# Fitting an antibody to a carboxymuconolactone decarboxylase-like protein

How can an antibody grip a surface that mixes negative charges, nonpolar patches and loop backbone? This site on a bacterial carboxymuconolactone decarboxylase-like domain-containing protein combines helices bearing acidic and hydrophobic side chains with loops at both ends of the chain. All structures and binding effects here come from computer prediction, not laboratory measurement.

Target sequence: MPRQTAPRALTSVAPKLVELTDDVLFGDVWERTELSPRDRSLVTVTALAALYRTEQLGFHLELALANGLTKEELGEALTHLAFYAGWPSAMTAVAQLKSIAEEPEGPNS

Starting antibody Fv: VH: QVQLVQSGAEVKKPGASVKVSCKASGYTFTDFFINWVRQAPRQGLEWMGMIYPRNGFTRYAQKFKDRVTMTRDTSTSTVYMELSSLRSEDTAVYYCARTLLLSEQYLTEYWGQGTLVTVSS VL: DIVMTQTPLSLSVTPGQPASISCRSSESVRYNSYNYRLYWYLHKPGQPPQLLIYLVSNRYSGVPDRFSGSGSGTDFTLKISRVEAEDVGVYYCMQFMVLRSTFGGGTKVEIK

Computed backbone of the complex, before any changes:
């Protein structure tokens, strides 16, 4: 998967959390082979969508696409999620997916 | 140390295609995106698109999406940018640049030396 | 694509005096509650572009503290507190929203 680290700006406030994010979350857990990066992205996106973590969801939708999930697969996953985690959370996530996965149209495109 | 070394200058006629290479070294090639940016004479910088070398995922600027193709060869740590149906307006210096995807950040910090492509009749 | 509009197109600055460059985006470049994916580059003739500022206001490694960035919404500013001879070149703002990037038109900075 693309190389990942915590936001550097947080180091001044929470240097240990940044270190753990870099070394343990991304450097170890995401590198474990029991799940592929693709499958880990699917788990992460669905968890963030279900918990209404929209601040982090956009980044993980981008990462999911880079890790080989398609717009169609993510749309299906979020549709499925609506029945278990709630319609508003799923619709919010679908709107973010649309803005990230589709070609933007300019005012005069 | 991170290096991006591009292929040499090219002269092309209108209607032809050009394929510029960018060979990466000094880092794990498949962990970073590569962008392509160009600058025409007396013009600004213009982003063309990017590729993720591990799986070939691409995004293209709308202006170029019908004429540009970006590919890679992981065995040689090399990305390619091919621009077809060349016009005189495509005369420019073409740069490759490495993008680090850091959580919520995109850092484009390492650039190739540039490749001059001249399109003339 | 998001259009980035820079003003002025050029600046001629007396050494040691401040300079200010404005960048406006056609759409929000706000990524989340805290961050805008807005960057500043310096492009000197014969060299590749070099990163100065990332995420509106963070100086890249090795960039002198006379460079500062600010802004929010769609309006952003690069300031050079005291322009030096080595600061000559063309400055670009850049956005990198949603796996796509665009540059501003550039601002040429010269020394009087």
């Amino acid at each position: 998967m693309p190389r990942q680290t915590a936001p550097r700006a947080l180091t001044s406030v929470a240097p240990k959390l940044v270190e753990l994010t870099d070394d343990v979350l991304f450097g170890d857990v995401w590198e474990r082979t029991e799940l592929s990066p693709r499958d880990r992205s699917l788990v992460t996106v669905t968890a963030l969508a279900a918990l209404y973590r929209t601040e982090q969801l956009g980044f993980h939708l981008e990462l999911a696409l880079a890790n080989g999930l398609t717009k169609e697969e993510l749309g299906e996953a979020l549709t499925h999620l609506a029945f278990y985690a709630g319609w508003p959370s799923a619709m919010t996530a679908v709107a973010q997916l649309k803005s990230i996965a589709e070609e933007p149209e300019g005012p005069n495109s | 140390q991170v290096q991006l070394v591009q292929s040499g200058a090219e002269v092309k006629k209108p209607g032809a295609s050009v394929k510029v290479s960018c060979k990466a070294s000094g880092y794990t090639f498949t962990d970073f995106f590569i962008n392509w940016v160009r600058q025409a004479p007396r013009q600004g910088l213009e982003w063309m698109g990017m590729i993720y070398p591990r799986n070939g995922f691409t995004r293209y600027a709308q202006k170029f999406k019908d004429r540009v193709t970006m590919t890679r060869d992981t065995s040689t740590s090399t990305v390619y940018m091919e621009l077809s149906s060349l016009r005189s307006e495509d005369t420019a210096v073409y740069y490759c640049a490495r993008t680090l995807l850091l959580s919520e950040q995109y850092l484009t910090e390492y650039w190739g030396q540039g490749t001059l492509v001249t399109v003339s009749s | 694509d998001i259009v980035m509009t820079q003003t002025p197109l050029s600046l001629s600055v007396t050494p040691g005096q401040p300079a200010s460059i404005s960048c406006r985006s056609s759409e929000s470049v706000r990524y989340n509650s805290y961050n805008y994916r807005l960057y500043w580059y310096l492009h000197k003739p014969g060299q590749p572009p070099q990163l100065l500022i990332y995420l509106v206001s963070n100086r890249y490694s090795g960039v002198p503290d006379r460079f500062s960035g600010s802004g929010s919404g769609t309006d952003f500013t690069l300031k050079i507190s005291r322009v030096e001879a080595e600061d000559v070149g063309v400055y670009y703002c850049m956005q990198f929203m949603v796996l796509r990037s665009t540059f501003g038109g550039g601002t040429k900075v010269e020394i009087k």

Numbering is sequential along each chain. Each variant is built on and compared with the reference, the best design so far.

## Heavy-chain Phe33→Tyr / light-chain Arg37→Glu

Problem. Heavy-chain Phe33 in CDR-H1 rests on target Ala66, and light-chain Arg37 in CDR-L1 forms a salt bridge with target Glu62. What follows from adding a hydroxyl to the ring and reversing the charge?

Solution. Predicted affinity falls, and the start remains the reference. The variant cannot be placed reliably. Repulsion from target Glu62 is plausible, but the effects of the two changes cannot be separated.

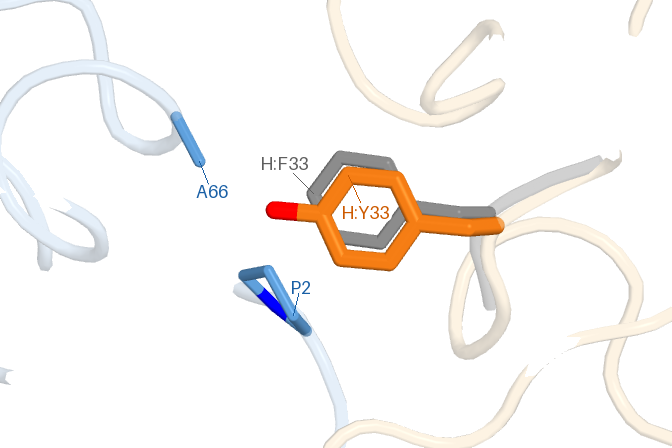
Heavy-chain Phe33→Tyr is overlaid on the reference pose, with the old side chain gray, the new one orange, and target Pro2 and Ala66 blue. The close-ups each come from a single predicted structure, whose polar contacts are dashed; the text counts only contacts that most of the models share.

## Heavy-chain Leu100→Phe / light-chain Arg37→Asn

Problem. Heavy-chain Leu100 in CDR-H3 touches target Arg3. What if it becomes aromatic while light-chain Arg37, the partner of target Glu62, becomes a short, neutral amide?

Solution. Predicted affinity again falls, so neither change is kept. The binding pose is uncertain. Both variants so far remove the arginine, which suggests, without proving, that its salt bridge matters.

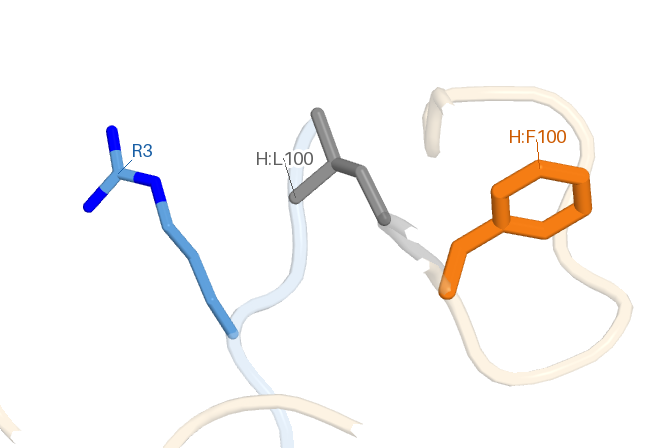
Heavy-chain Leu100→Phe is shown with target Arg3.

## Heavy-chain Leu102→Ser

Problem. Heavy-chain Leu102 in CDR-H3 lies against target Thr5. How does a small, polar serine compare?

Solution. Predicted affinity rises sharply, and this variant becomes the reference. Serine contacts target Gln4. Heavy-chain Phe57 gains contact with target Ala66, and heavy-chain Tyr106 with target Phe59, although heavy-chain Tyr52 leaves that alanine. A smaller side chain may let CDR-H3 settle more comfortably against the target's polar N-terminal loop.

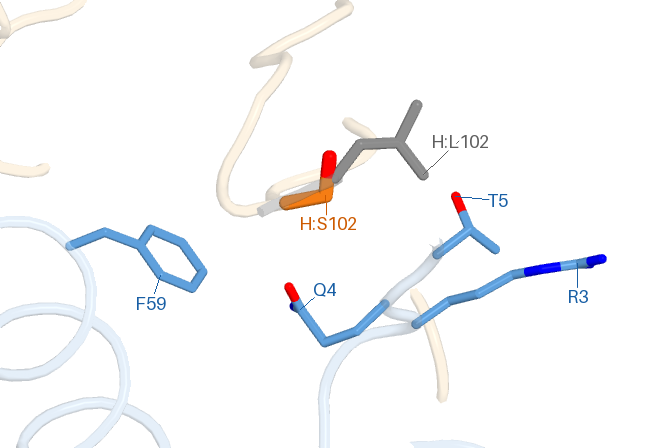
Heavy-chain Leu102→Ser is shown with target Arg3, Gln4, Thr5 and Phe59.

## Heavy-chain Thr30→Met

Problem. Heavy-chain Thr30 in CDR-H1 only grazes target Met1. What does a longer, hydrophobic side chain do here?

Solution. Predicted affinity holds about level, and threonine stays. Methionine finds no consistent partner, so its extra reach apparently goes unused.

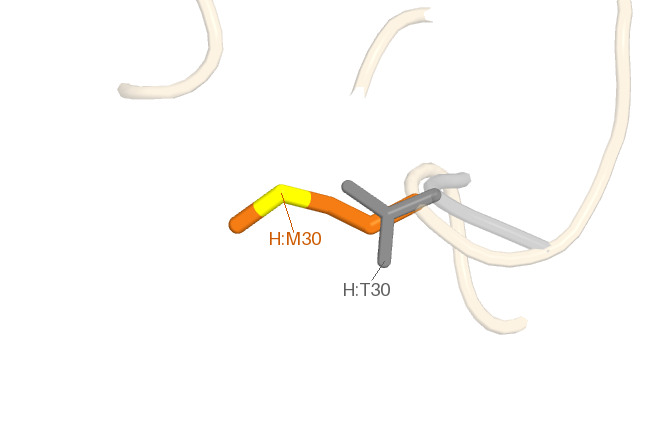
Heavy-chain Thr30→Met is shown with no target residue near enough to draw.

## Heavy-chain Glu104→Ile

Problem. Heavy-chain Glu104 in CDR-H3 sits against target Pro7. How does nonpolar isoleucine fare beside that ring?

Solution. Predicted affinity falls, and glutamate is retained. Isoleucine touches the same proline, so the contacts leave the loss unexplained.

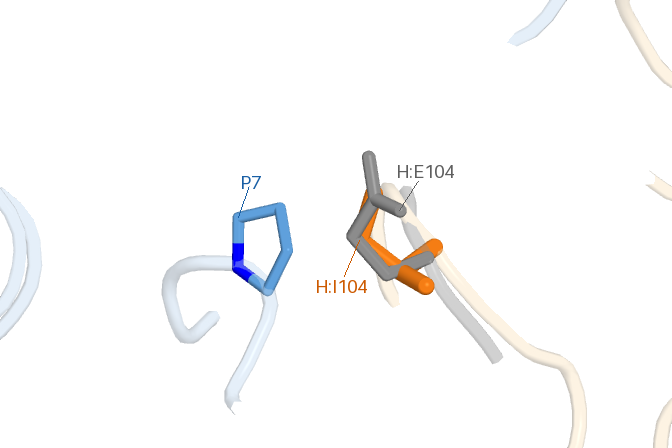
Heavy-chain Glu104→Ile appears beside target Pro7.

## Heavy-chain Asp31→Gly

Problem. Heavy-chain Asp31 in CDR-H1 leans on target Arg3, and their backbones share a hydrogen bond. What happens without its side chain?

Solution. Predicted affinity falls, and the change is dropped. The pose shifts, leaving glycine just brushing target Pro2. Heavy-chain Tyr52 and Leu101 lose their hydrogen bonds to target Met1 and Gln4, respectively. Glycine's flexibility may loosen a loop that helps position the target's N-terminus.

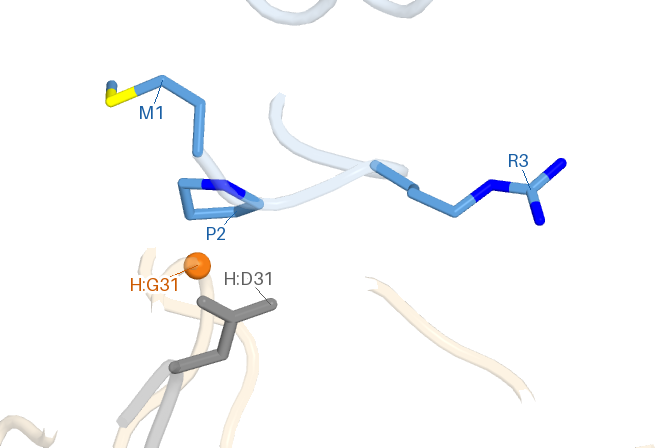
Heavy-chain Asp31→Gly is shown with target Met1, Pro2 and Arg3.

## Heavy-chain Thr30→Gly

Problem. What does glycine do one position earlier, where heavy-chain Thr30 has only glancing contact with target Met1?

Solution. Predicted affinity is essentially unchanged, and the reference stands. Glycine grazes the same residue. With both longer and shorter replacements tolerated, this side chain seems to contribute little.

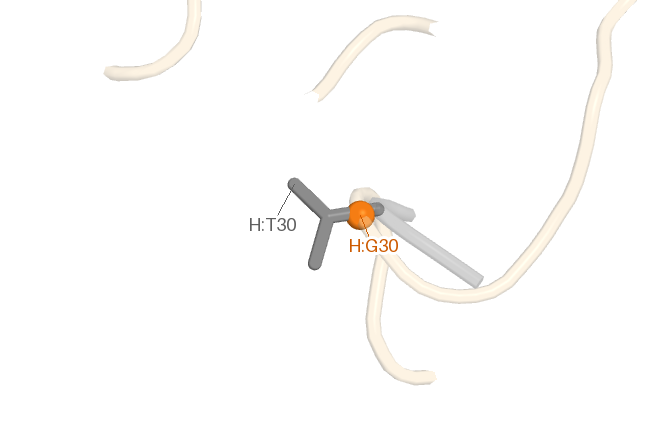
Heavy-chain Thr30→Gly appears with no target residue in drawing range.

## Heavy-chain Tyr52→Phe / heavy-chain Leu101→Ile

Problem. Heavy-chain Tyr52 in CDR-H2 touches target Met1 and Pro2, hydrogen-bonding to the former's backbone. Heavy-chain Leu101 in CDR-H3 contacts target Phe59 and bonds through its backbone to target Gln4. What comes of deleting the hydroxyl and moving the leucine's branch?

Solution. Together the changes make predicted affinity fall, and both are discarded. Phenylalanine, unable to make the hydroxyl's bond, lies on target Ala66, while isoleucine scarcely reaches leucine's partners. CDR-H1 also loses contacts with target Arg3. Either conservative change could be responsible.

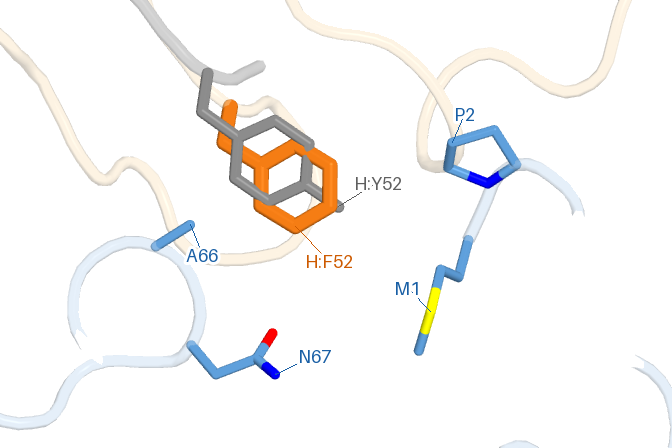
Heavy-chain Tyr52→Phe is shown with target Met1, Pro2, Ala66 and Asn67.

## Heavy-chain Leu101→Pro

Problem. What if heavy-chain Leu101, which meets target Gln4 and Phe59, becomes a rigid proline?

Solution. Predicted affinity falls, so leucine stays. Proline keeps the backbone hydrogen bond to target Gln4 but touches target Pro2 instead of Phe59. Heavy-chain Tyr106 also leaves that aromatic ring. Both variants at this position weaken packing there, suggesting that leucine's reach matters.

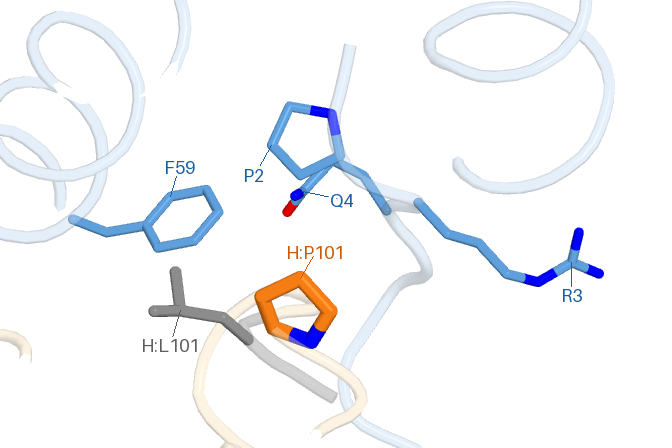
Heavy-chain Leu101→Pro appears with target Pro2, Arg3, Gln4 and Phe59.

## Heavy-chain Phe32→Val

Problem. Heavy-chain Phe32 in CDR-H1 presses against target Arg3. How does a smaller hydrophobic residue compare?

Solution. Predicted affinity falls steeply, and phenylalanine is kept. Valine makes no lasting contact, the pose shifts, and hydrogen bonds to the backbone of target Met1 and Arg3 disappear. Heavy-chain Asp31 also approaches the like-charged target Glu31. The ring probably supports the arrangement of CDR-H1 against the target's N-terminal loop.

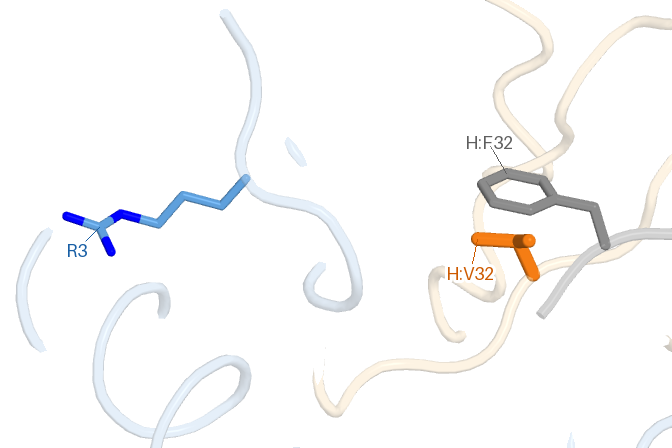
Heavy-chain Phe32→Val is shown with target Arg3.

## Light-chain Arg100→Phe

Problem. Light-chain Arg100 in CDR-L3 forms a salt bridge with target Glu103 and touches target Pro104. What does trading its charge for an aromatic ring do?

Solution. Predicted affinity stays about the same, and arginine remains. Phenylalanine lies against both target residues, and light-chain Asp1 gains a backbone hydrogen bond with target Glu105. These contacts may offset the lost bridge.

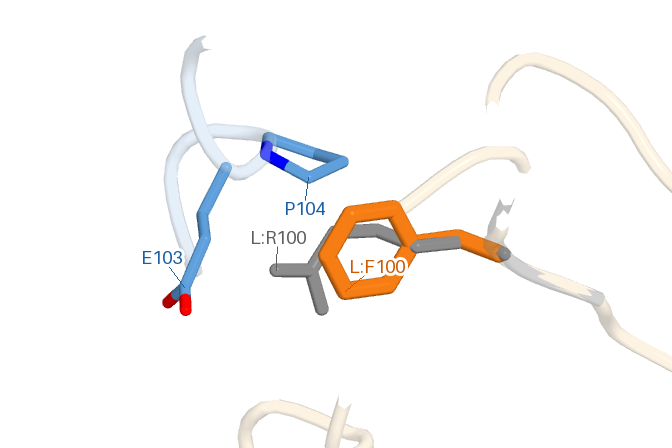
Light-chain Arg100→Phe appears with target Glu103 and Pro104.

## Light-chain Val98→Lys

Problem. Light-chain Val98 in CDR-L3 makes a hydrophobic contact with target Ile100. How does a long, positively charged lysine fare?

Solution. Predicted affinity rises, giving a new reference. Lysine keeps that contact, touches and hydrogen-bonds to target Ser99, and bonds through its backbone to target Glu62. Its hydrocarbon stem probably stands in for valine while its amine adds polar reach.

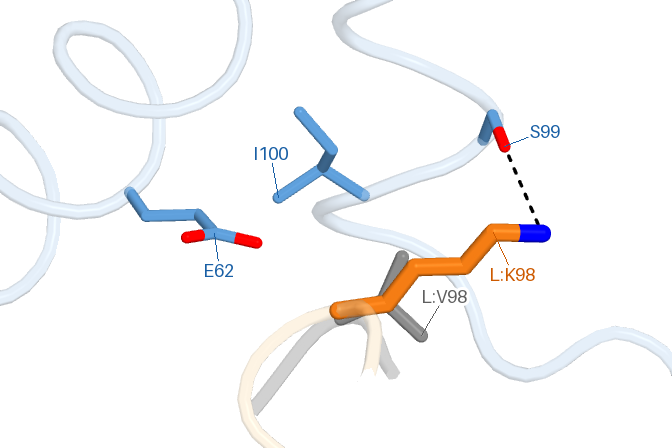
Light-chain Val98→Lys is shown with target Glu62, Ser99 and Ile100.

## Heavy-chain Ser103→Glu / light-chain Tyr31→Phe

Problem. Heavy-chain Ser103 in CDR-H3 and light-chain Tyr31 in CDR-L1 both touch target Phe59, and the serine's backbone hydrogen-bonds to target Gln4. What happens when serine becomes a larger acid and tyrosine loses its hydroxyl?

Solution. Predicted affinity hardly moves, and the pair is not adopted. Glutamate makes a backbone hydrogen bond with target Thr5 and contacts target Pro7, Phe26 and Phe59. Phenylalanine covers target Gly58 and Phe59, but CDR-H1 loses contacts with target Pro2 and Arg3. Gains and losses may cancel.

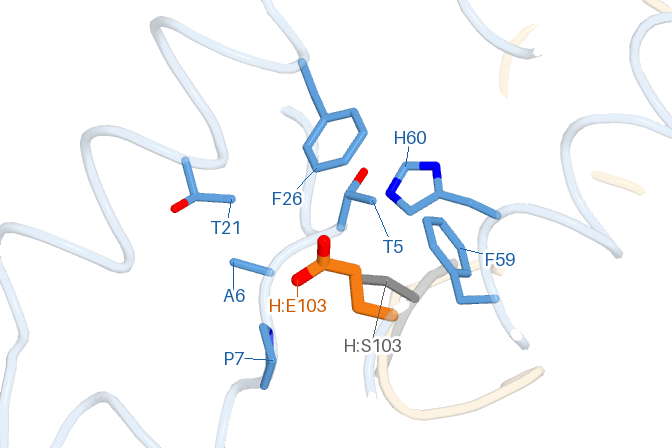
Heavy-chain Ser103→Glu appears among target residues including Thr5, Pro7, Thr21, Phe26 and Phe59.

## Heavy-chain Ser103→Glu

Problem. What does glutamate do alone in place of heavy-chain Ser103, beside target Gln4 and Phe59?

Solution. Predicted affinity falls, and serine stays. Glutamate makes the same contacts as in the paired variant, and CDR-H1 suffers the same losses. Crowding a charge among nonpolar rings may cost more than the contacts return. The comparison implies that light-chain Tyr31→Phe compensates in the pair.

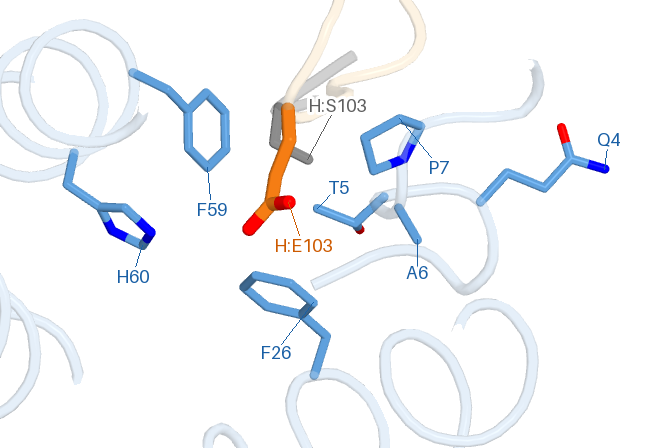
Heavy-chain Ser103→Glu appears among target residues including Gln4, Thr5, Pro7, Phe26 and Phe59.

## Heavy-chain Asn55→Ser / light-chain Tyr31→Phe

Problem. Heavy-chain Asn55 in CDR-H2 hydrogen-bonds to the backbone of target Ala66, and light-chain Tyr31 rests on target Phe59. What results from shortening the first and removing the second's hydroxyl?

Solution. Predicted affinity rises, and both changes enter the reference. Serine keeps the hydrogen bond and touches target Asn67, while phenylalanine spreads over target Gly58, Phe59 and Glu62. The pose shifts, with heavy-chain Asp31 leaving target Arg3 for Met1 and Pro2 and nearing target Glu31. The preceding two variants suggest that phenylalanine helps, perhaps by fitting the helix more closely, but serine's share is unknown.

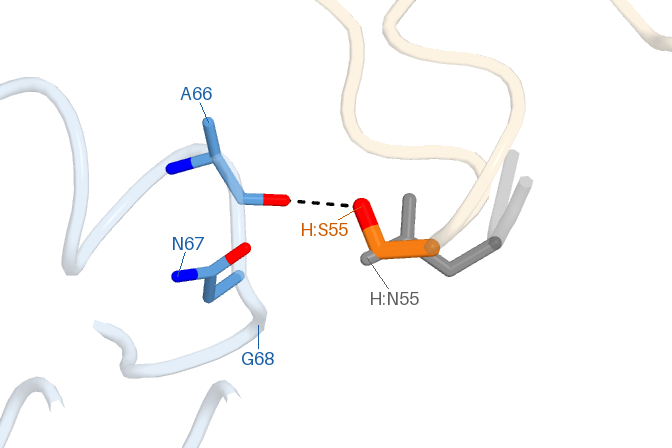
Heavy-chain Asn55→Ser is shown with target Ala66, Asn67 and Gly68.

## Heavy-chain Asn55→Ser / Leu102→Ser with light-chain Tyr31→Phe / Val98→Lys

The best design of the series carries these four changes. Its predicted affinity is far above that of the start, and its interface is modelled with confidence.

Final sequence: VH: QVQLVQSGAEVKKPGASVKVSCKASGYTFTDFFINWVRQAPRQGLEWMGMIYPRSGFTRYAQKFKDRVTMTRDTSTSTVYMELSSLRSEDTAVYYCARTLLSSEQYLTEYWGQGTLVTVSS VL: DIVMTQTPLSLSVTPGQPASISCRSSESVRFNSYNYRLYWYLHKPGQPPQLLIYLVSNRYSGVPDRFSGSGSGTDFTLKISRVEAEDVGVYYCMQFMKLRSTFGGGTKVEIK

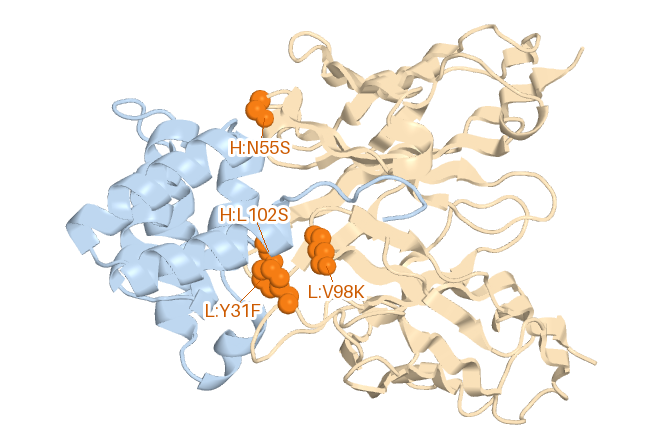
The final complex shows the target in pale blue and the antibody in pale orange, with side chains that differ from the start as orange spheres.

What does this target want? On the helix bearing target Phe59 and Glu62, the predictions favor hydrophobic cover from heavy-chain Leu101 and light-chain Phe31, with light-chain Arg37 supplying a positive charge. Farther along, heavy-chain Phe33, Tyr52 and Phe57 surround target Ala66, while heavy-chain Ser55 hydrogen-bonds to its backbone. Lysine is favored over valine at light-chain position 98, although its contacts are not evident in the final pose.

Along the target's N-terminal stretch, the predictions favor an aromatic ring at heavy-chain position 32, small polar residues at heavy-chain positions 102 and 103, and retention of heavy-chain Asp31 and Glu104. In the final model, that glutamate hydrogen-bonds to the backbone of target Arg8 and Ala9.

Heavy-chain position 30 and light-chain position 100 tolerate the replacements tried. In the heavy chain, the predictions disfavor glycine at 31, valine at 32, proline at 101, glutamate at 103 and isoleucine at 104. On the weaker evidence of paired changes, they also caution against removing light-chain Arg37 or the hydroxyl of heavy-chain Tyr52.